Interviewer: What chemical problem does this site pose?

Designer: The target, an isoprenylcysteine carboxyl methyltransferase family protein, presents a greasy helical surface of leucine, alanine and glycine beside an arginine-rich patch. Our 67-residue, two-helix minibinder has to suit both. All structures and outcomes here are computed, not measured, so real binding may differ.

Interviewer: These are the sequences.

Target: MNRYGVLIGLVAAERLAELAVARRNRAWARRNGGVEHGRRHYPLIAAAHAGLLGGALLEARLGRSRFVPPLGWPMLAVALSAQALRWWCIASLGKRWNTRVIVVPGMPLVERGPYRRLRHPNYVAVVAEGVALPLVHTAWRTSLLFTAANLCLLRLRIRVENEALGHTGTAETRPQQGSVGRSAAGARG

Starting binder: DEAVVALIAAQFSEMIEDVEDDIEEVKEEIDEAGPDEREELEKELKEFKELKKQNQILRKRFIAAFQ

A model of the two together, with the target as the first chain:
């Protein structure tokens, strides 16, 4: 129990650090003319992430879920890999990374790191973490509920992203929009 | 442990603060809005206020579960 609590605490602390980075990057995006899209949906995404951590702890402590080594060790490996991928996405996007959907006009698409191979590596990381982190301690109810909610929210997020790209029309077509950057900015904080 | 519960409660607190910032932004936009935009912005403001309230309830319930 205490080991899983420490894991959840470390993830929670790391998430707070990510939120601080996102706030700094939001300020940068505003100074460069960034336009936020879909702000109405962001609080739901943030609540789901907080609920993931809270639910996993609740299920482990009150639901009497147990560490089962043949499940727990592979799920820990998946969660750590997902965290590494998330850090790679953050590093690759730099100041464009954000928890909100913010489009900065005139910025080229990011094609480095994981974005060379995937359109949405940050969404892959979020889904993998949401499935795996609760399952480290066999908190399957939290994993199921979060995954269902997350898939719905990602569908909304992708729709907002597509509409933001569709509204780039001017007298001239802009050469590059930061769609990859906006996708990474869509990673939940 | 108490530290872990506090860190998760801080997640909820950051979320509430973000919604408060959004509420202030929408209020400023309403002050500058013409008649065509005002109705939609007031609807958005109402939605944010409800989301803030729901998040405050969730934080309270989460903390209470570990007392």
């Amino acid at each position: 129990m205490n080991r899983y609590g420490v894991l959840i605490g470390l993830v929670a602390a790391e998430r707070l650090a990510e939120l601080a980075v996102a706030r700094r990057n939001r300020a940068w995006a505003r100074r460069n003319g960034g336009v936020e899209h879909g702000r109405r949906h962001y609080p739901l995404i943030a609540a789901a992430h907080a609920g993931l951590l809270g639910g996993a702890l609740l299920e482990a402590r009150l639901g009497r879920s147990r560490f089962v080594p043949p499940l727990g060790w592979p799920m820990l490996a998946v969660a750590l890999s997902a965290q590494a991928l998330r850090w790679w996405c953050i590093a690759s996007l730099g100041k464009r990374w954000n928890t909100r959907v913010i489009v900065v006009p005139g910025m080229p698409l990011v094609e480095r790191g994981p974005y060379r191979r995937l359109r949405h590596p940050n969404y892959v990381a979020v889904v993998a973490e949401g499935v795996a982190l609760p399952l480290v301690h066999t908190a399957w109810r939290t994993s199921l509920l979060f995954t269902a909610a997350n898939l719905c929210l990602l569908r909304l997020r992708i729709r907002v992203e597509n509409e933001a790209l569709g509204h780039t029309g001017t007298a001239e077509t802009r050469p590059q929009q930061g769609s990859v950057g906006r996708s990474a900015a869509g990673a939940r904080g | 442990d108490e530290a872990v519960v506090a860190l998760i409660a801080a997640q909820f607190s950051e979320m509430i603060e973000d919604v408060e910032d959004d509420i202030e932004e929408v209020k400023e936009e309403i002050d500058e809005a013409g008649p065509d935009e005002r109705e939609e912005l007031e609807k958005e403001l109402k939605e944010f206020k409800e989301l803030k309230k729901q998040n405050q309830i969730l934080r309270k319930r989460f903390i209470a579960a570990f007392q």

The first round combines L7->M, Q11->F and D18->Y in the binder's first helix. What happens?

Designer: The set is predicted to be strongly deleterious. Originally, L7 lies against target G9 and A13, Q11 hydrogen-bonds to the backbone of A12, and D18 pairs with R23. The mutant cannot be placed reliably, so no single culprit emerges. The start remains our reference, the best design so far.

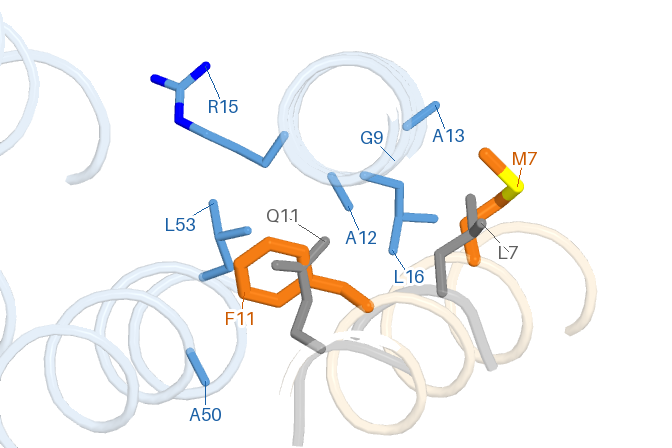
Q11->F and L7->M near target G9, A12, A13 and L16, with old side chains gray, new ones orange and target residues blue. In every panel, a dashed line is a polar contact in that particular model; a bond that most other predictions lack is treated as absent in the text.

Interviewer: What about D22->V, further along that helix?

Designer: It is predicted to be deleterious. Valine touches target R39 and removes a charge near E36, but gives up the salt bridge to R100. The binder's second helix also loses some pairings with R39 and R40. Others form but apparently don't compensate, so D22 stays.

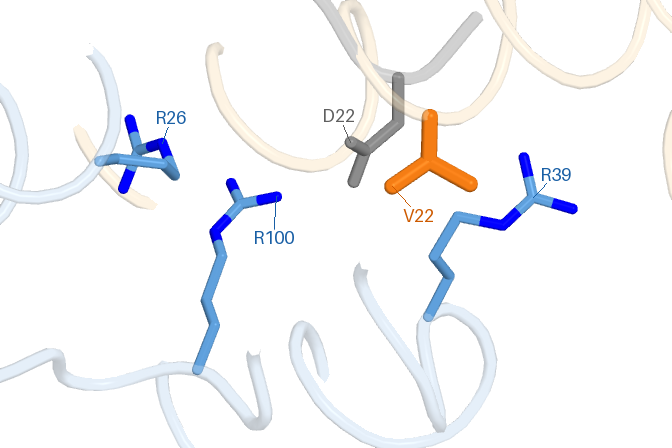
D22->V with target R26, R39 and R100.

Interviewer: And Q11->L alone?

Designer: That is predicted to be beneficial, and it becomes the reference. Leucine gives up the backbone hydrogen bond and the contact with target L53, settling against A12, R15 and L16. A nonpolar side chain probably costs less to bury here than an amide.

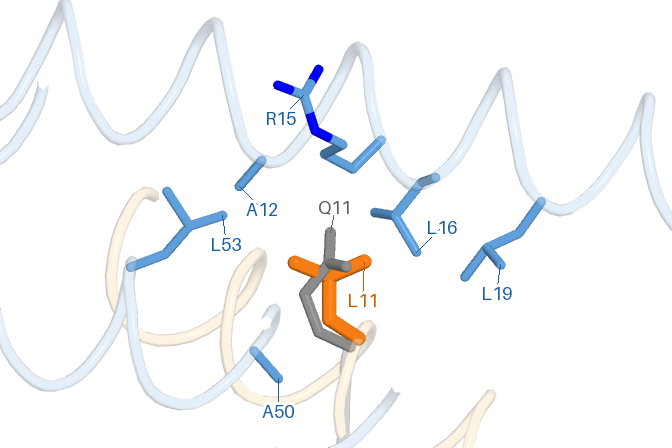
Q11->L with target A12, R15, L16 and L53.

Interviewer: What does A3->F do, near the amino terminus?

Designer: The mutation is predicted to be neutral and isn't kept. Neither side chain touches the target consistently, and binder L7 loses contact with target A13.

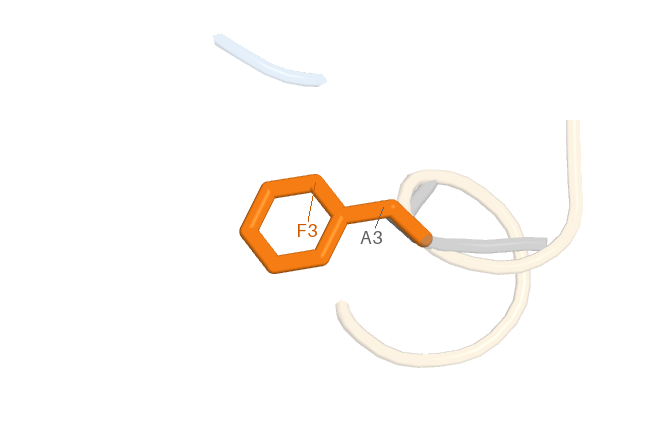
A3->F, with no target residue close enough to be drawn.

Interviewer: Next come V4->I, E29->Y and, in the second helix, E47->D.

Designer: Together they are predicted to be deleterious, so we drop them. Isoleucine trades target I8 for G5, and aspartate keeps the salt bridge to R40. Tyrosine only grazes R39, where E29 forms an ion pair, and binder E40 loses its bridge to R40. Weaker charge pairing is a plausible cause.

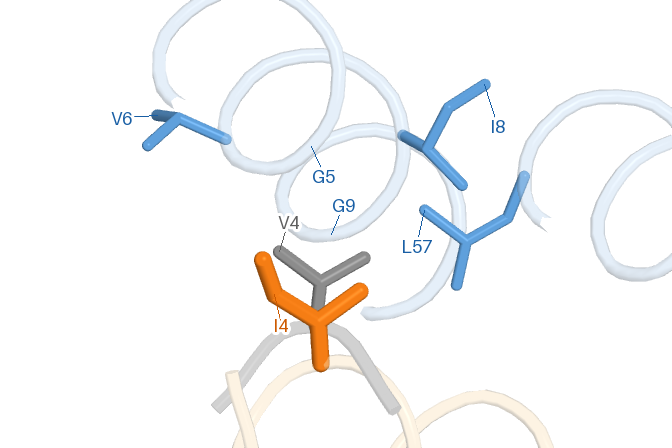
V4->I with target G5, I8, G9 and L57.

Interviewer: How about L7->M, E29->K and F62->Y?

Designer: This round is predicted to be severely deleterious and is discarded. No dependable bound arrangement emerges. Lysine could repel target R39, and tyrosine adds a hydroxyl where F62 meets G54 and L58, but these are only inferences from the reference.

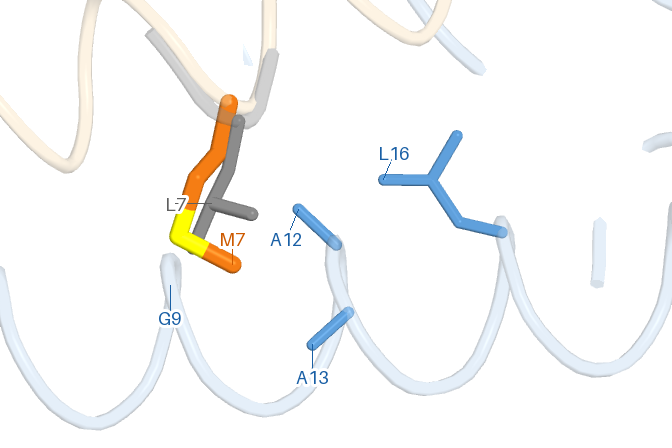
L7->M with target G9, A12, A13 and L16.

Interviewer: And V4->Y with F48->D and F66->E?

Designer: Again the effect is predicted to be strongly deleterious, and the reference stands. The binder's position becomes uncertain. In the reference, F48 rests against target R39, R40 and P43, while F66 covers L57, L58 and R61. Carboxylates would forfeit that aromatic surface, and tyrosine might crowd the spot V4 occupies beside G9.

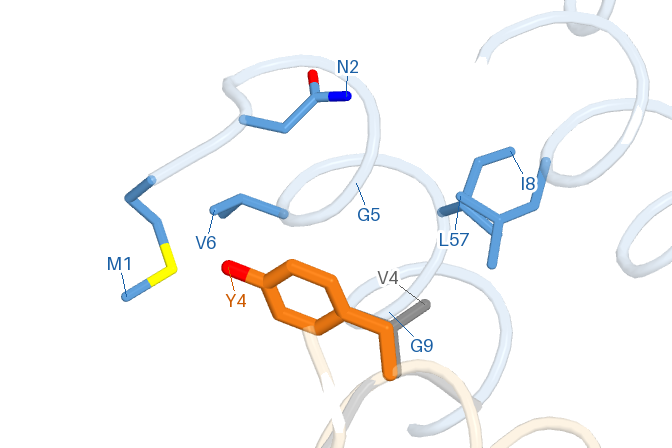
V4->Y with target G5, I8, G9 and L57.

Interviewer: What of E44->R, F48->L and F62->Y, all in the second helix?

Designer: They are predicted to be heavily deleterious, and none is kept. There is no trustworthy complex to inspect. Arginine would replace the salt bridge to target R39 with a like charge, and leucine offers less surface than F48, but their effects can't be separated.

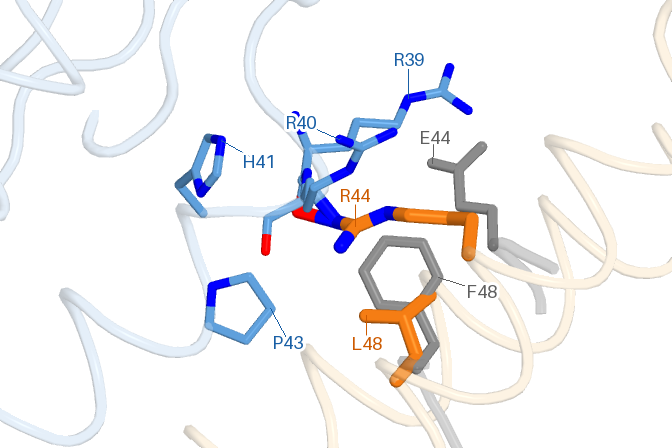
E44->R and F48->L with target R39, R40 and P43.

Interviewer: Now take V4->G, D18->E and N55->Y.

Designer: This combination is predicted to be beneficial and becomes the reference. Where N55 hardly reaches target P43 and A47, tyrosine lies against both and hydrogen-bonds to the backbone of P43. The longer E18 exchanges the R23 salt bridge for a hydrogen bond to Y42, while binder D21 pairs with R23. Glycine sheds most of valine's packing, so it may simply be tolerated. No mutation can claim the gain alone.

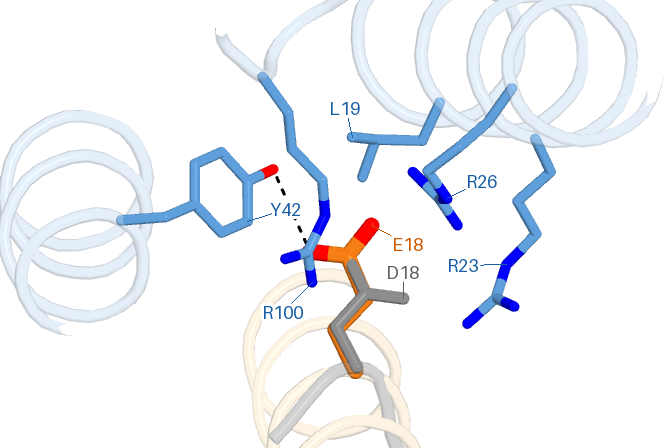
D18->E with target R23, Y42 and R100.

Interviewer: What does E47->D do by itself?

Designer: It is predicted to be neutral, so E47 stays. Either acid reaches target R40. That suggests length matters little here, and that the other mutations account for the fifth round's loss.

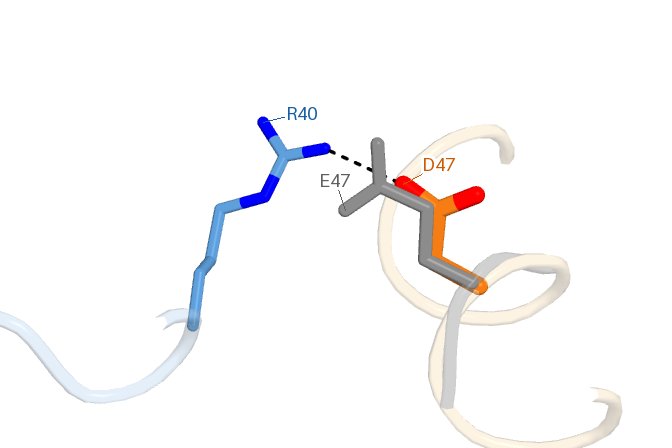
E47->D with target R40.

Interviewer: Then L7->N, E18->W and E44->T?

Designer: The trio is predicted to be deleterious and is set aside. Asparagine hydrogen-bonds to the backbone of target G9 but leaves A13. Tryptophan abandons Y42 for A22, R23, R26 and R100. Threonine loses the R39 salt bridge, and binder F48 slips off P43. The new contacts seem not to repay those losses.

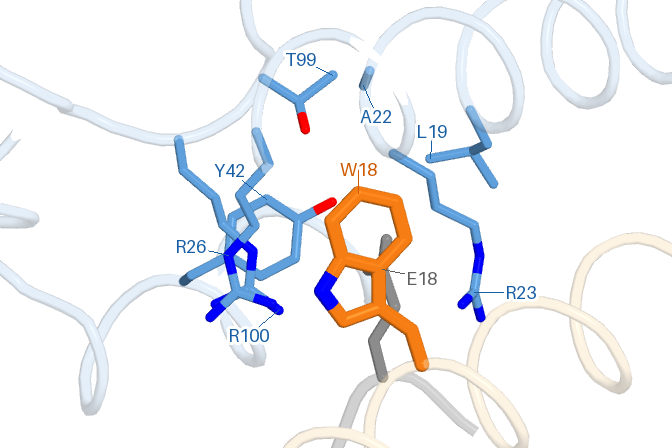
E18->W with target A22, R23, R26, Y42 and R100.

Interviewer: How do D1->E, E18->R and F62->Y fare?

Designer: They are predicted to be strongly deleterious, leaving the reference unchanged. E1 gains a salt bridge to target R61, but R18 loses the Y42 hydrogen bond and brings positive charge beside R23, a likely penalty. Y62 still touches G54. Every round containing it fares very poorly, although it never appears alone.

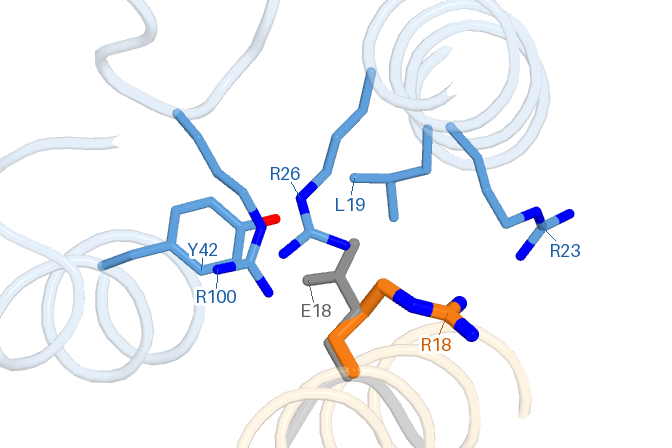
E18->R with target R23, R26, Y42 and R100.

Interviewer: What about L11->Y, F12->V and E17->W in the first helix?

Designer: The net effect is predicted to be neutral, and we keep the reference. Tyrosine leaves target A12 but reaches L19 and A50, while valine largely withdraws from A50. Tryptophan leans on R23, which loses its pairing with binder D21. Gains and losses may cancel.

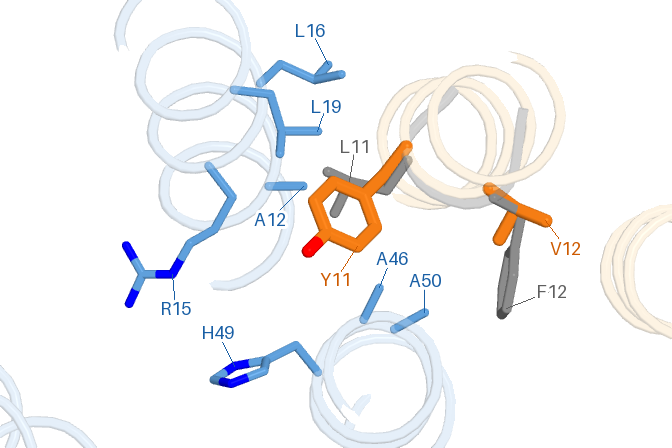
L11->Y and F12->V with target R15, L16, L19 and A50.

Interviewer: And the charge reversal E17->K?

Designer: It is predicted to be neutral and isn't carried forward. Both side chains only brush target R23, so this position is probably too peripheral for charge to matter much.

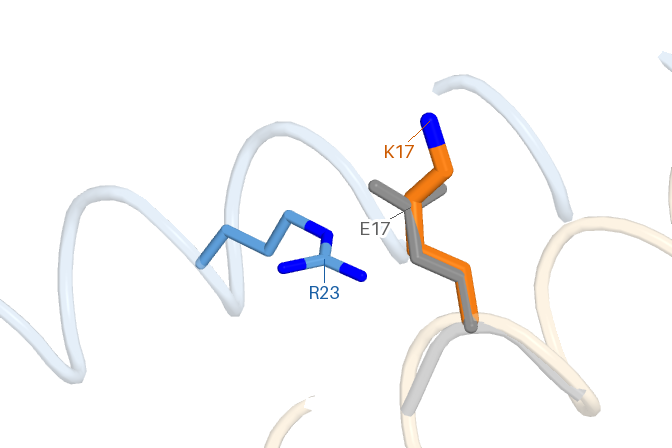
E17->K with target R23.

Interviewer: What happens with A3->F, L7->Q and E14->V?

Designer: These are predicted to be beneficial, giving a new reference. F3 now lies against target G9 and L10, unlike in the fourth round, perhaps because its neighbours have changed. Q7 preserves the contacts with G9 and A13. V14 gives up the R23 salt bridge but touches L16 as well as L19, while binder L11 and M15 reach A50. Better nonpolar coverage may explain the shared gain.

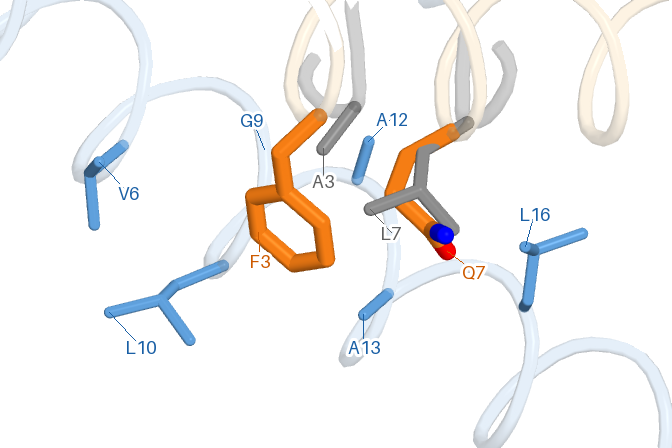
L7->Q and A3->F with target G9, L10 and A13.

Interviewer: And D21->V, in the first helix?

Designer: That is predicted to be neutral, so D21 stays. Valine loses the salt bridge to target R23 and scarcely reaches R26. The contacts don't explain why this costs so little.

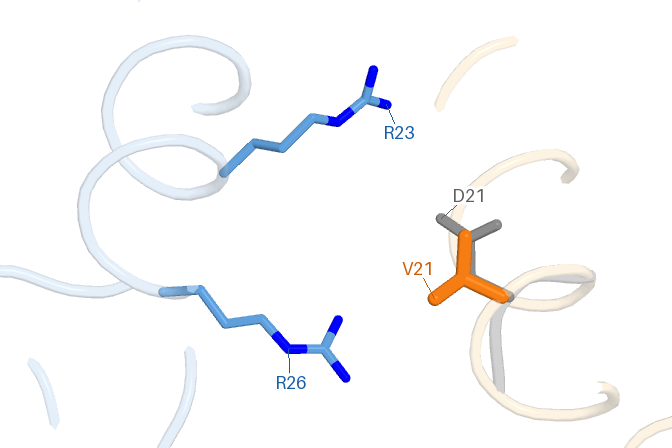
D21->V with target R23 and R26.

Interviewer: Which design is best overall?

Designer: The one from the fifteenth round, carrying A3->F, V4->G, L7->Q, Q11->L, E14->V, D18->E and N55->Y. It is predicted to be far better than the start, with a confidently modelled interface.

Final binder: DEFGVAQIAALFSVMIEEVEDDIEEVKEEIDEAGPDEREELEKELKEFKELKKQYQILRKRFIAAFQ

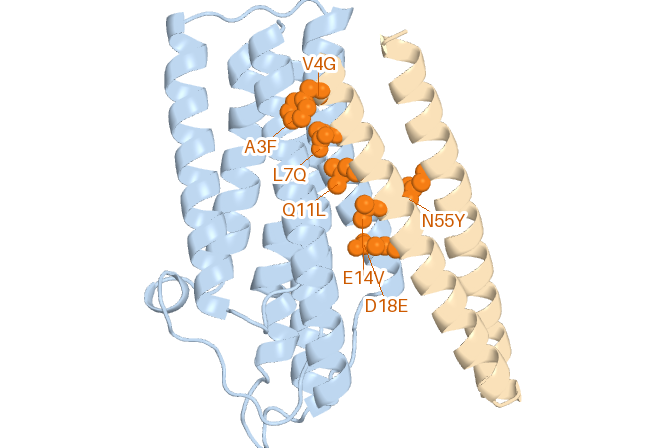
The final complex, with the target pale blue, the binder pale orange and side chains that differ from the start as orange spheres.

Interviewer: So what does this target want from a binder?

Designer: The predictions favor nonpolar side chains along its greasy helices: binder F3, I8, L11, V14 and M15, with F62 and F66 covering target G54, L57 and L58. Leucine at 11 is the only gain shown in isolation. Around target P43, the favored design uses aromatic F48 and Y55, with E18 hydrogen-bonding to nearby Y42.

At the arginine patch, the predictions favor acids: binder D22 for target R100, E25, E29 and E44 for R39, and either acid at 47 for R40. Binder positions 17 and 21 look more forgiving.

They disfavor replacing D22 with valine. On the weaker evidence of combined mutations, they also argue against positive charge at 18, 29 or 44, acids replacing F48 and F66, methionine at 7 and tyrosine at 62.